# A Nanobody Against a Putative Se/S Carrier Protein-like Domain

A glutamate stands at the start of a helix, its charged side chain next to a methionine and a turn away from an isoleucine. This mixed surface belongs to the target, a putative Se/S carrier protein-like domain-containing protein from Bacillota.

Target sequence: MHIHMSIILVLSSVTYALKSQELLKKNNIYASLTRSPAVKAVKGCGYGLLIPASQEMRAIQILQNAGVNIIGIIS

Starting nanobody: EVQLVESGGGLVQPGRSLTLSCAASGFTGRIYSMGWYRQAPGKQRELVAAINRSEPSYADSVKGRFTISRDNAKNSIYLQMNSLRPEDTALYYCAALVRRRGAKFYWGQGTQVTVSS

In silico complex, binder last:
Amino acid sequence: MHIHMSIILVLSSVTYALKSQELLKKNNIYASLTRSPAVKAVKGCGYGLLIPASQEMRAIQILQNAGVNIIGIIS
Amino acid sequence: EVQLVESGGGLVQPGRSLTLSCAASGFTGRIYSMGWYRQAPGKQRELVAAINRSEPSYADSVKGRFTISRDNAKNSIYLQMNSLRPEDTALYYCAALVRRRGAKFYWGQGTQVTVSS
Repeated sequence: MHIHMSIILVLSSVTYALKSQELLKKNNIYASLTRSPAVKAVKGCGYGLLIPASQEMRAIQILQNAGVNIIGIIS
Repeated sequence: EVQLVESGGGLVQPGRSLTLSCAASGFTGRIYSMGWYRQAPGKQRELVAAINRSEPSYADSVKGRFTISRDNAKNSIYLQMNSLRPEDTALYYCAALVRRRGAKFYWGQGTQVTVSS
């Protein structure tokens, strides 16, 4: 799998991860929840959102406008 | 504080070219990605082009006509706009995604591009 095809947005809670997944879906960005070892290494939250790398700016702009804090990006 | 300063907008005839520039300053982390958005009167702001560490991407309406480029030494991006059309008329905003306790999205103030037949 090419690491440049996907990125993981790390969120501060499972509640925000689920909220973010739904919001992105409404904007035609389809995110998968993930609890890979890399996400677990980020302090606090065990949940990330796996999205296509090409959607990075759109996804983060949408989430920030909705008040969602992104605590890391894994690529 | 993070600042994004756009320049290069103006009035041009259809079929002509313009180059927009955006310089980023005032950040304390790495810039993940930068891009150009545009907003025409009465329309929502839309992503036109973006560039990250991997490669550029474009909105379908500008593919083949617009080219984004990045100068990492200057923390700057450029948008070469060729074959301009009246429907490209918009306020063009620079945007940057910056590492600051996670990721944070910043906007410039915009530069106007007007394509008049």

All structures and effects on binding described here are computed by a predictive model, not measured. Residues are numbered sequentially along each chain, without an antibody numbering scheme.

In the starting complex, that glutamate, E56, accepts a hydrogen bond from binder S33. The binder's CDR3 lies across target E56, M57, I60 and Q61 and reaches I70 and I73, while its framework meets target R58 and Q61. Each variant is compared with the reference, the best design up to that point.

## Variant 1: N52L

Binder N52, in CDR2, only grazes target A53 and E56. The model suggests that N52L greatly enhances recognition of the target, and the variant becomes the reference.

Leucine itself merely brushes target I7, A53 and E56. Elsewhere, binder R99 gains a salt bridge to target E56, binder Y37 a hydrogen bond to target Q61, and binder S57 a contact with target S54, while binder A50 and A103 give up some packing. The benefit probably comes from this resettling of the interface.

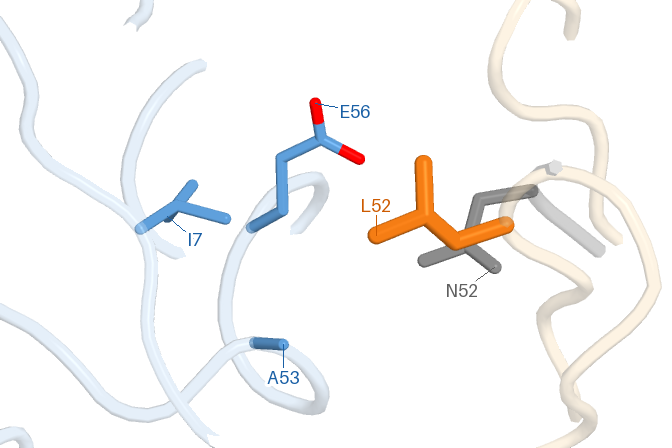
N52L beside target I7, A53 and E56, with the old side chain gray, the new one orange and target residues blue. Throughout, dashed lines are the polar contacts of just the one model drawn; some don't hold up in repeat predictions, and the text doesn't count them.

## Variant 2: F105W

In CDR3, binder F105 rests against target M57, I60 and Q61. With F105W applied, predicted binding is sharply reduced, so phenylalanine stays.

The model cannot place this variant reliably. The larger indole may not fit where the phenyl ring lies along the helix.

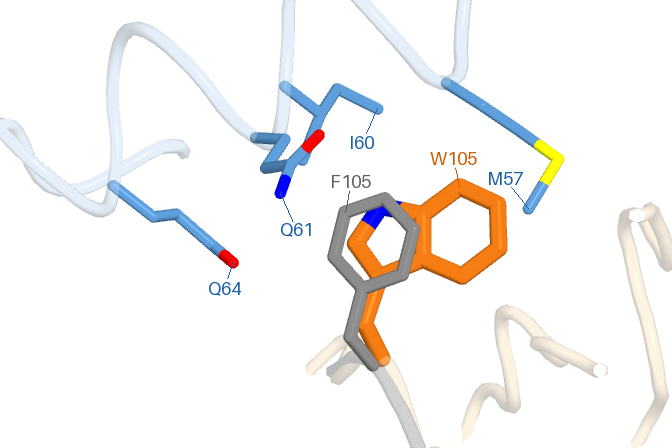
F105W laid onto the earlier design's pose, with target M57, I60, Q61 and Q64.

## Variant 3: L52H

Binder L52 makes only glancing contact with target I7, A53 and E56. Relative to the reference, L52H is predicted to favor complex formation, and it is carried forward.

Histidine packs against target A53 and forms hydrogen bonds to its backbone and to target E56. Binder A50 and R53 gain contacts with target M57 and H4, respectively, while binder S57 and W107 lose packing. The imidazole likely suits this spot because it offers both a flat surface and polar atoms that leucine lacks.

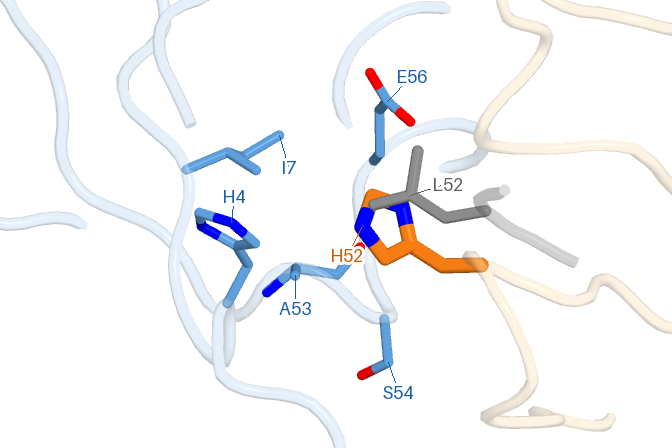
L52H with target H4, I7, A53, S54 and E56.

## Variant 4: Y32R

Y32R places a positive charge in CDR1, where the binder's tyrosine scarcely reaches target E56. The computed verdict is a severely impaired binder, and the reference stands.

Arginine does form a salt bridge with target E56, along with packing on target I73 and a hydrogen bond to target S75. However, binder H52 loses its hold on target A53, and binder Y37 shifts its hydrogen bond from target Q61 to the M57 backbone. The new interactions may be worth less than those they displace.

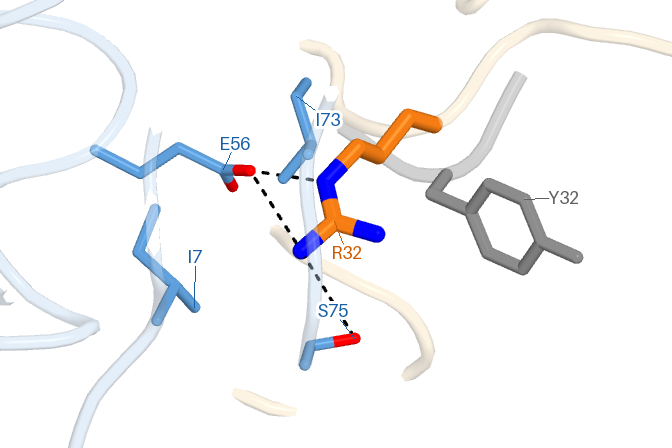
Y32R with target I7, E56, I73 and S75, the old binder laid onto the new pose.

## Variant 5: F105W

F105W is now tested with histidine at binder position 52, the phenyl ring still lying on target M57, I60 and Q61. The model suggests that the mutation strongly hinders recognition, and it is set aside.

Again no dependable pose emerges. The repeated result points to a local problem of fit that the change in CDR2 does not relieve.

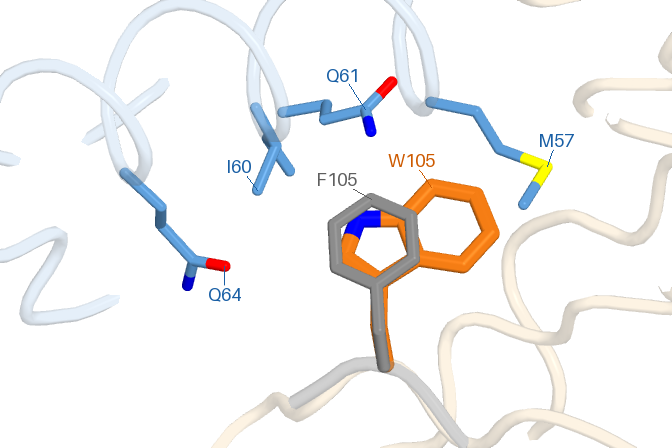
F105W superimposed on the earlier design's pose, beside target M57, I60, Q61 and Q64.

## Variant 6: A103I

Binder A103, in CDR3, touches target I60 and hydrogen-bonds through its backbone to target Q64. With A103I applied, binding is expected to fall steeply, so alanine is retained.

Isoleucine lies instead against target I70, G72 and I73, with a main-chain hydrogen bond to I70. Although other contacts appear, binder H52 parts from target A53, and binder R53 from target H4. The branched side chain seems to find room at the expense of CDR2.

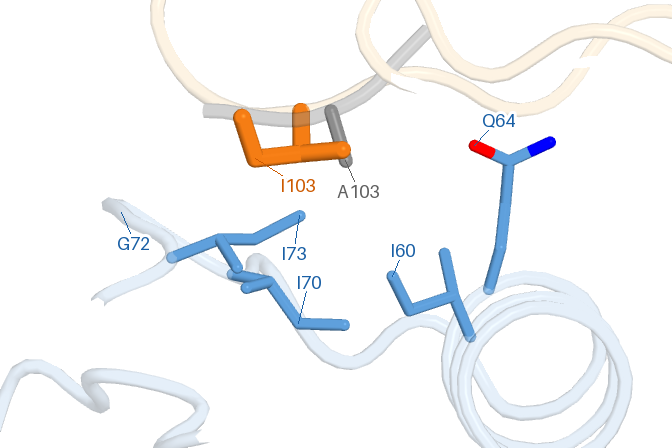
A103I among target I60, Q64, I70, G72 and I73.

## Variant 7: G35E

Binder G35, at the end of CDR1, is just within reach of target M57. Relative to the reference, G35E is predicted to strongly disfavor complex formation and is dropped.

The nanobody adopts a different pose, in which the glutamate hydrogen-bonds to target S36 and the backbone of target A38. The original arrangement probably cannot accommodate a long, charged side chain beside the methionine.

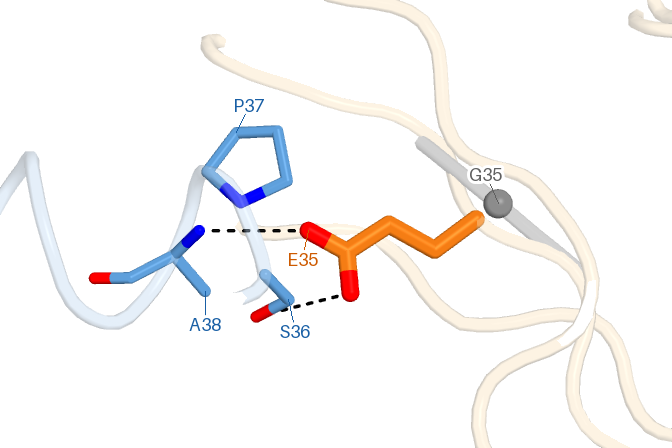
G35E with target S36, P37 and A38, the old binder laid onto the new pose.

## Variant 8: R99G

R99G removes a CDR3 side chain that forms a salt bridge with target E56, lies against target I73 and hydrogen-bonds to target S75. The model's verdict is a greatly impaired binder, and arginine stays.

Glycine makes no lasting contact. Binder Y32 and A103 take up target I73, and binder R53 turns to target S75, but binder H52 loses its bond to target A53. These replacements apparently cannot make up for the arginine, and glycine may also loosen the loop.

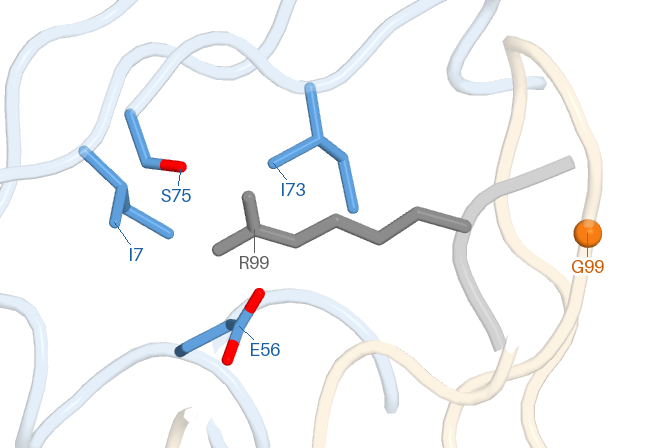
R99G near target I7, E56, I73 and S75.

## Variant 9: K104T

Binder K104, in CDR3, has no persistent contact with the target. The model suggests that K104T enhances recognition, and the mutation joins H52 in the reference.

Threonine does not engage the target either, so the contacts leave the gain unexplained. One possibility is that a β-branched residue steadies the backbone between binder A103 and F105.

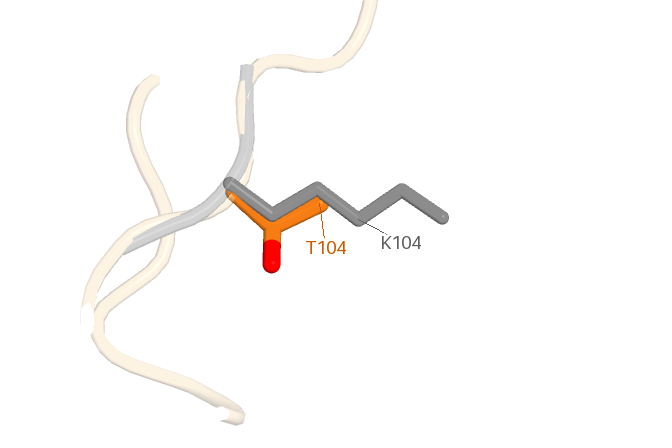
K104T, with no target residue close enough to be drawn.

## Variant 10: L97Q

Near the base of CDR3, binder L97 nestles against target E56, M57 and I60. With L97Q applied, modelled binding is greatly reduced, and leucine is kept.

No trustworthy pose is found. Glutamine would bring an amide into largely nonpolar surroundings, where it would probably shed water without finding hydrogen-bond partners in return.

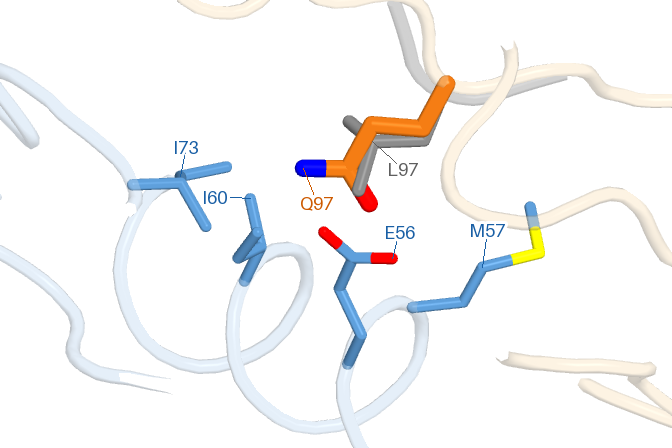
L97Q laid onto the earlier design's pose, with target E56, M57, I60 and I73.

## Variant 11: G35R

G35R introduces a long, basic side chain where the binder's glycine skims target M57. Relative to the reference, it heavily disfavors complex formation in the model and is not adopted.

The nanobody's placement becomes uncertain. Since both charges fare badly here, the likelier cause is lack of space, or the cost of burying any charge at all.

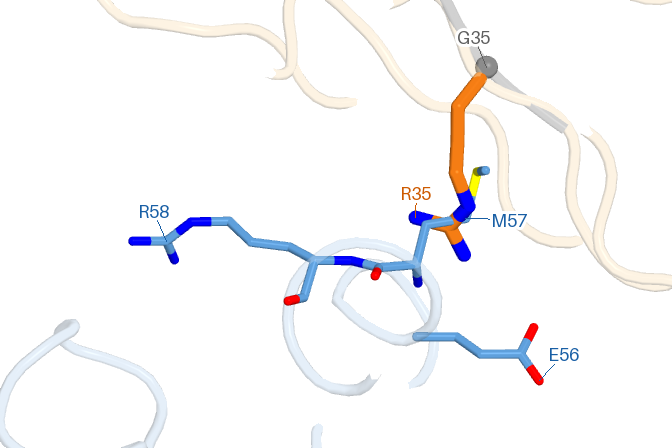
G35R laid onto the earlier design's pose, with target E56, M57 and R58.

## Variant 12: F105L

F105L substitutes a smaller aliphatic group for the binder ring that spans target M57, I60 and Q61. The predicted verdict is a much poorer binder, leaving the reference unchanged.

Of those three partners, leucine keeps only Q61, though its backbone bonds to target Q64. Binder A50 also leaves target M57, and binder H52 leaves target A53. Taken with the tryptophan variants, this suggests that the site needs the size and shape of phenylalanine as well as its hydrophobicity.

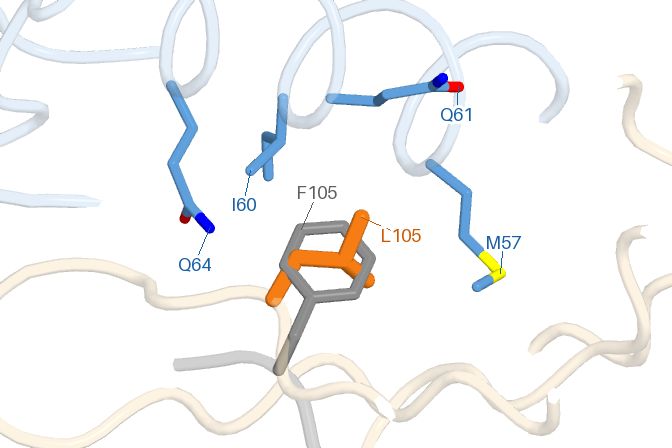
F105L beside target M57, I60, Q61 and Q64.

## Variant 13: R53N

Binder R53, in CDR2, leans on target H4 and hydrogen-bonds to it. The model suggests that R53N has little effect on recognition, and the reference keeps arginine.

Asparagine holds no steady contact with the target. The interaction with H4, near the target's N-terminus, therefore seems to contribute little, perhaps because water competes well for it.

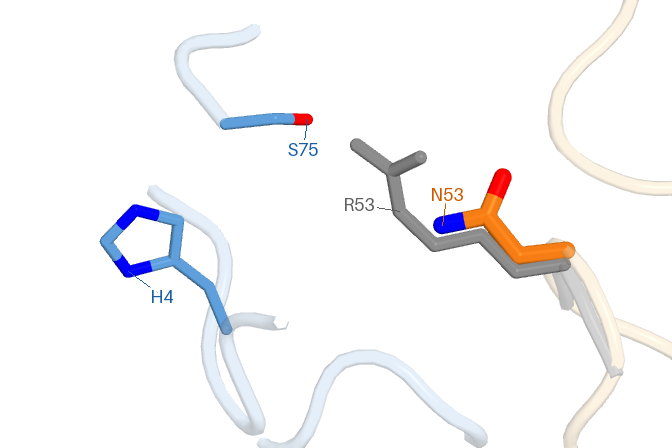
R53N with target H4 and S75.

## Variant 14: L97R

L97R puts a charge in place of the binder leucine seated on target E56, M57 and I60. With this mutation applied, expected binding is far weaker, and the variant is discarded.

The model settles on no convincing pose, despite the nearby glutamate. As with glutamine, a longer, polar side chain probably disrupts close nonpolar packing.

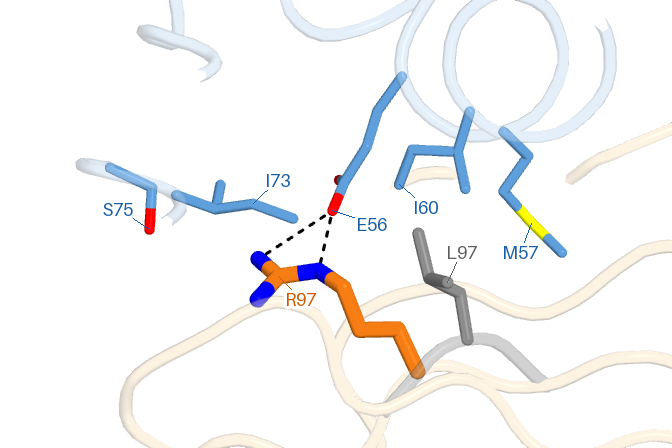
L97R with target E56, M57, I60, I73 and S75.

## Variant 15: R99Y

Binder R99 pairs with the charge of target E56 and also contacts target I73 and S75. Relative to the reference, R99Y is predicted to disfavor complex formation, so arginine remains.

Tyrosine hydrogen-bonds to target E56 and packs against it and target I60 and I73. CDR2 gains contacts with target I7 and S75 but loses the bond to the target A53 backbone. The penalty is milder than for glycine, plausibly because tyrosine preserves packing and a polar contact, though not the salt bridge.

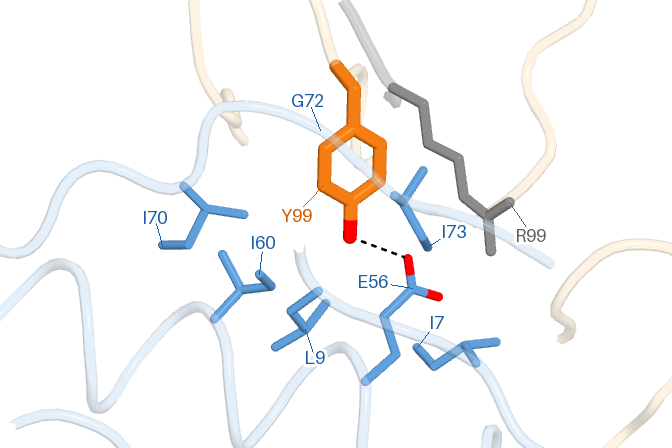
R99Y among target residues including E56, I60 and I73.

## Variant 16: R101K

R101K exchanges one basic residue for another at a CDR3 position that lightly brushes target I70. The computed verdict is a roughly equivalent binder, and the mutation is not carried forward.

Lysine makes the same marginal contact. A conservative change at the rim presumably has little to disturb.

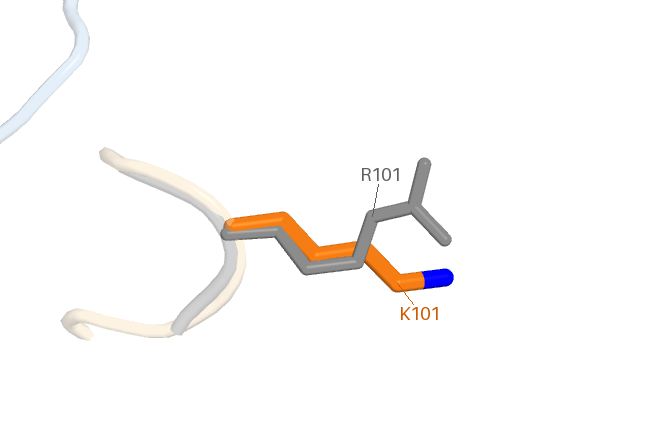
R101K, with no target residue near enough to be shown.

## The final design

The best design carries N52H, reached by way of leucine, and K104T. It is predicted to bind far better than the starting nanobody, and its interface is modelled with confidence.

Final sequence: EVQLVESGGGLVQPGRSLTLSCAASGFTGRIYSMGWYRQAPGKQRELVAAIHRSEPSYADSVKGRFTISRDNAKNSIYLQMNSLRPEDTALYYCAALVRRRGATFYWGQGTQVTVSS

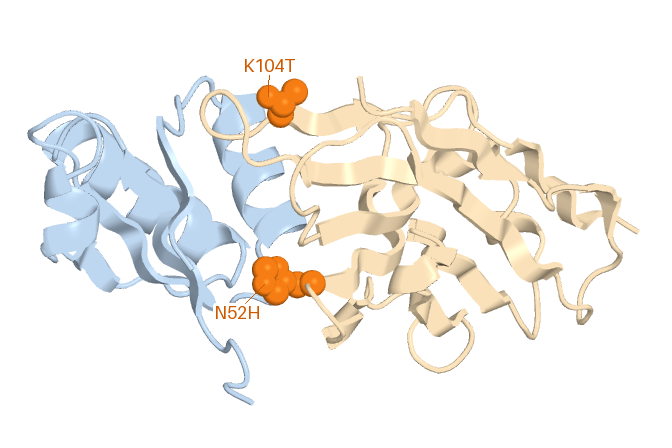
The whole final complex, with the target pale blue, the binder pale orange and the side chains of N52H and K104T as orange spheres.

## What this target wants from a binder

The predictions favor a closely fitted nonpolar core over target M57 and I60: leucine at binder position 97, phenylalanine at 105, and small residues, glycine and alanine, at 35 and 103. Binder Y37 and A50 add packing on the methionine, and Y37 hydrogen-bonds to target Q61.

Around target E56, they favor polar partners. Binder R99 supplies the salt bridge, S33 a hydrogen bond, and H52 a link to both the glutamate and the backbone of target A53. That backbone bond disappears in several poorer variants, so it may be a useful sign of a well-seated binder. Threonine is preferred to lysine at binder position 104 without a steady contact, while positions 53 and 101 tolerate the substitutions tried.

The predictions argue against polar residues at binder position 97, long charged ones at 35, extra bulk at 103, resizing F105, replacing R99, and adding an arginine at 32. On this surface, a new contact has to be weighed against those it displaces.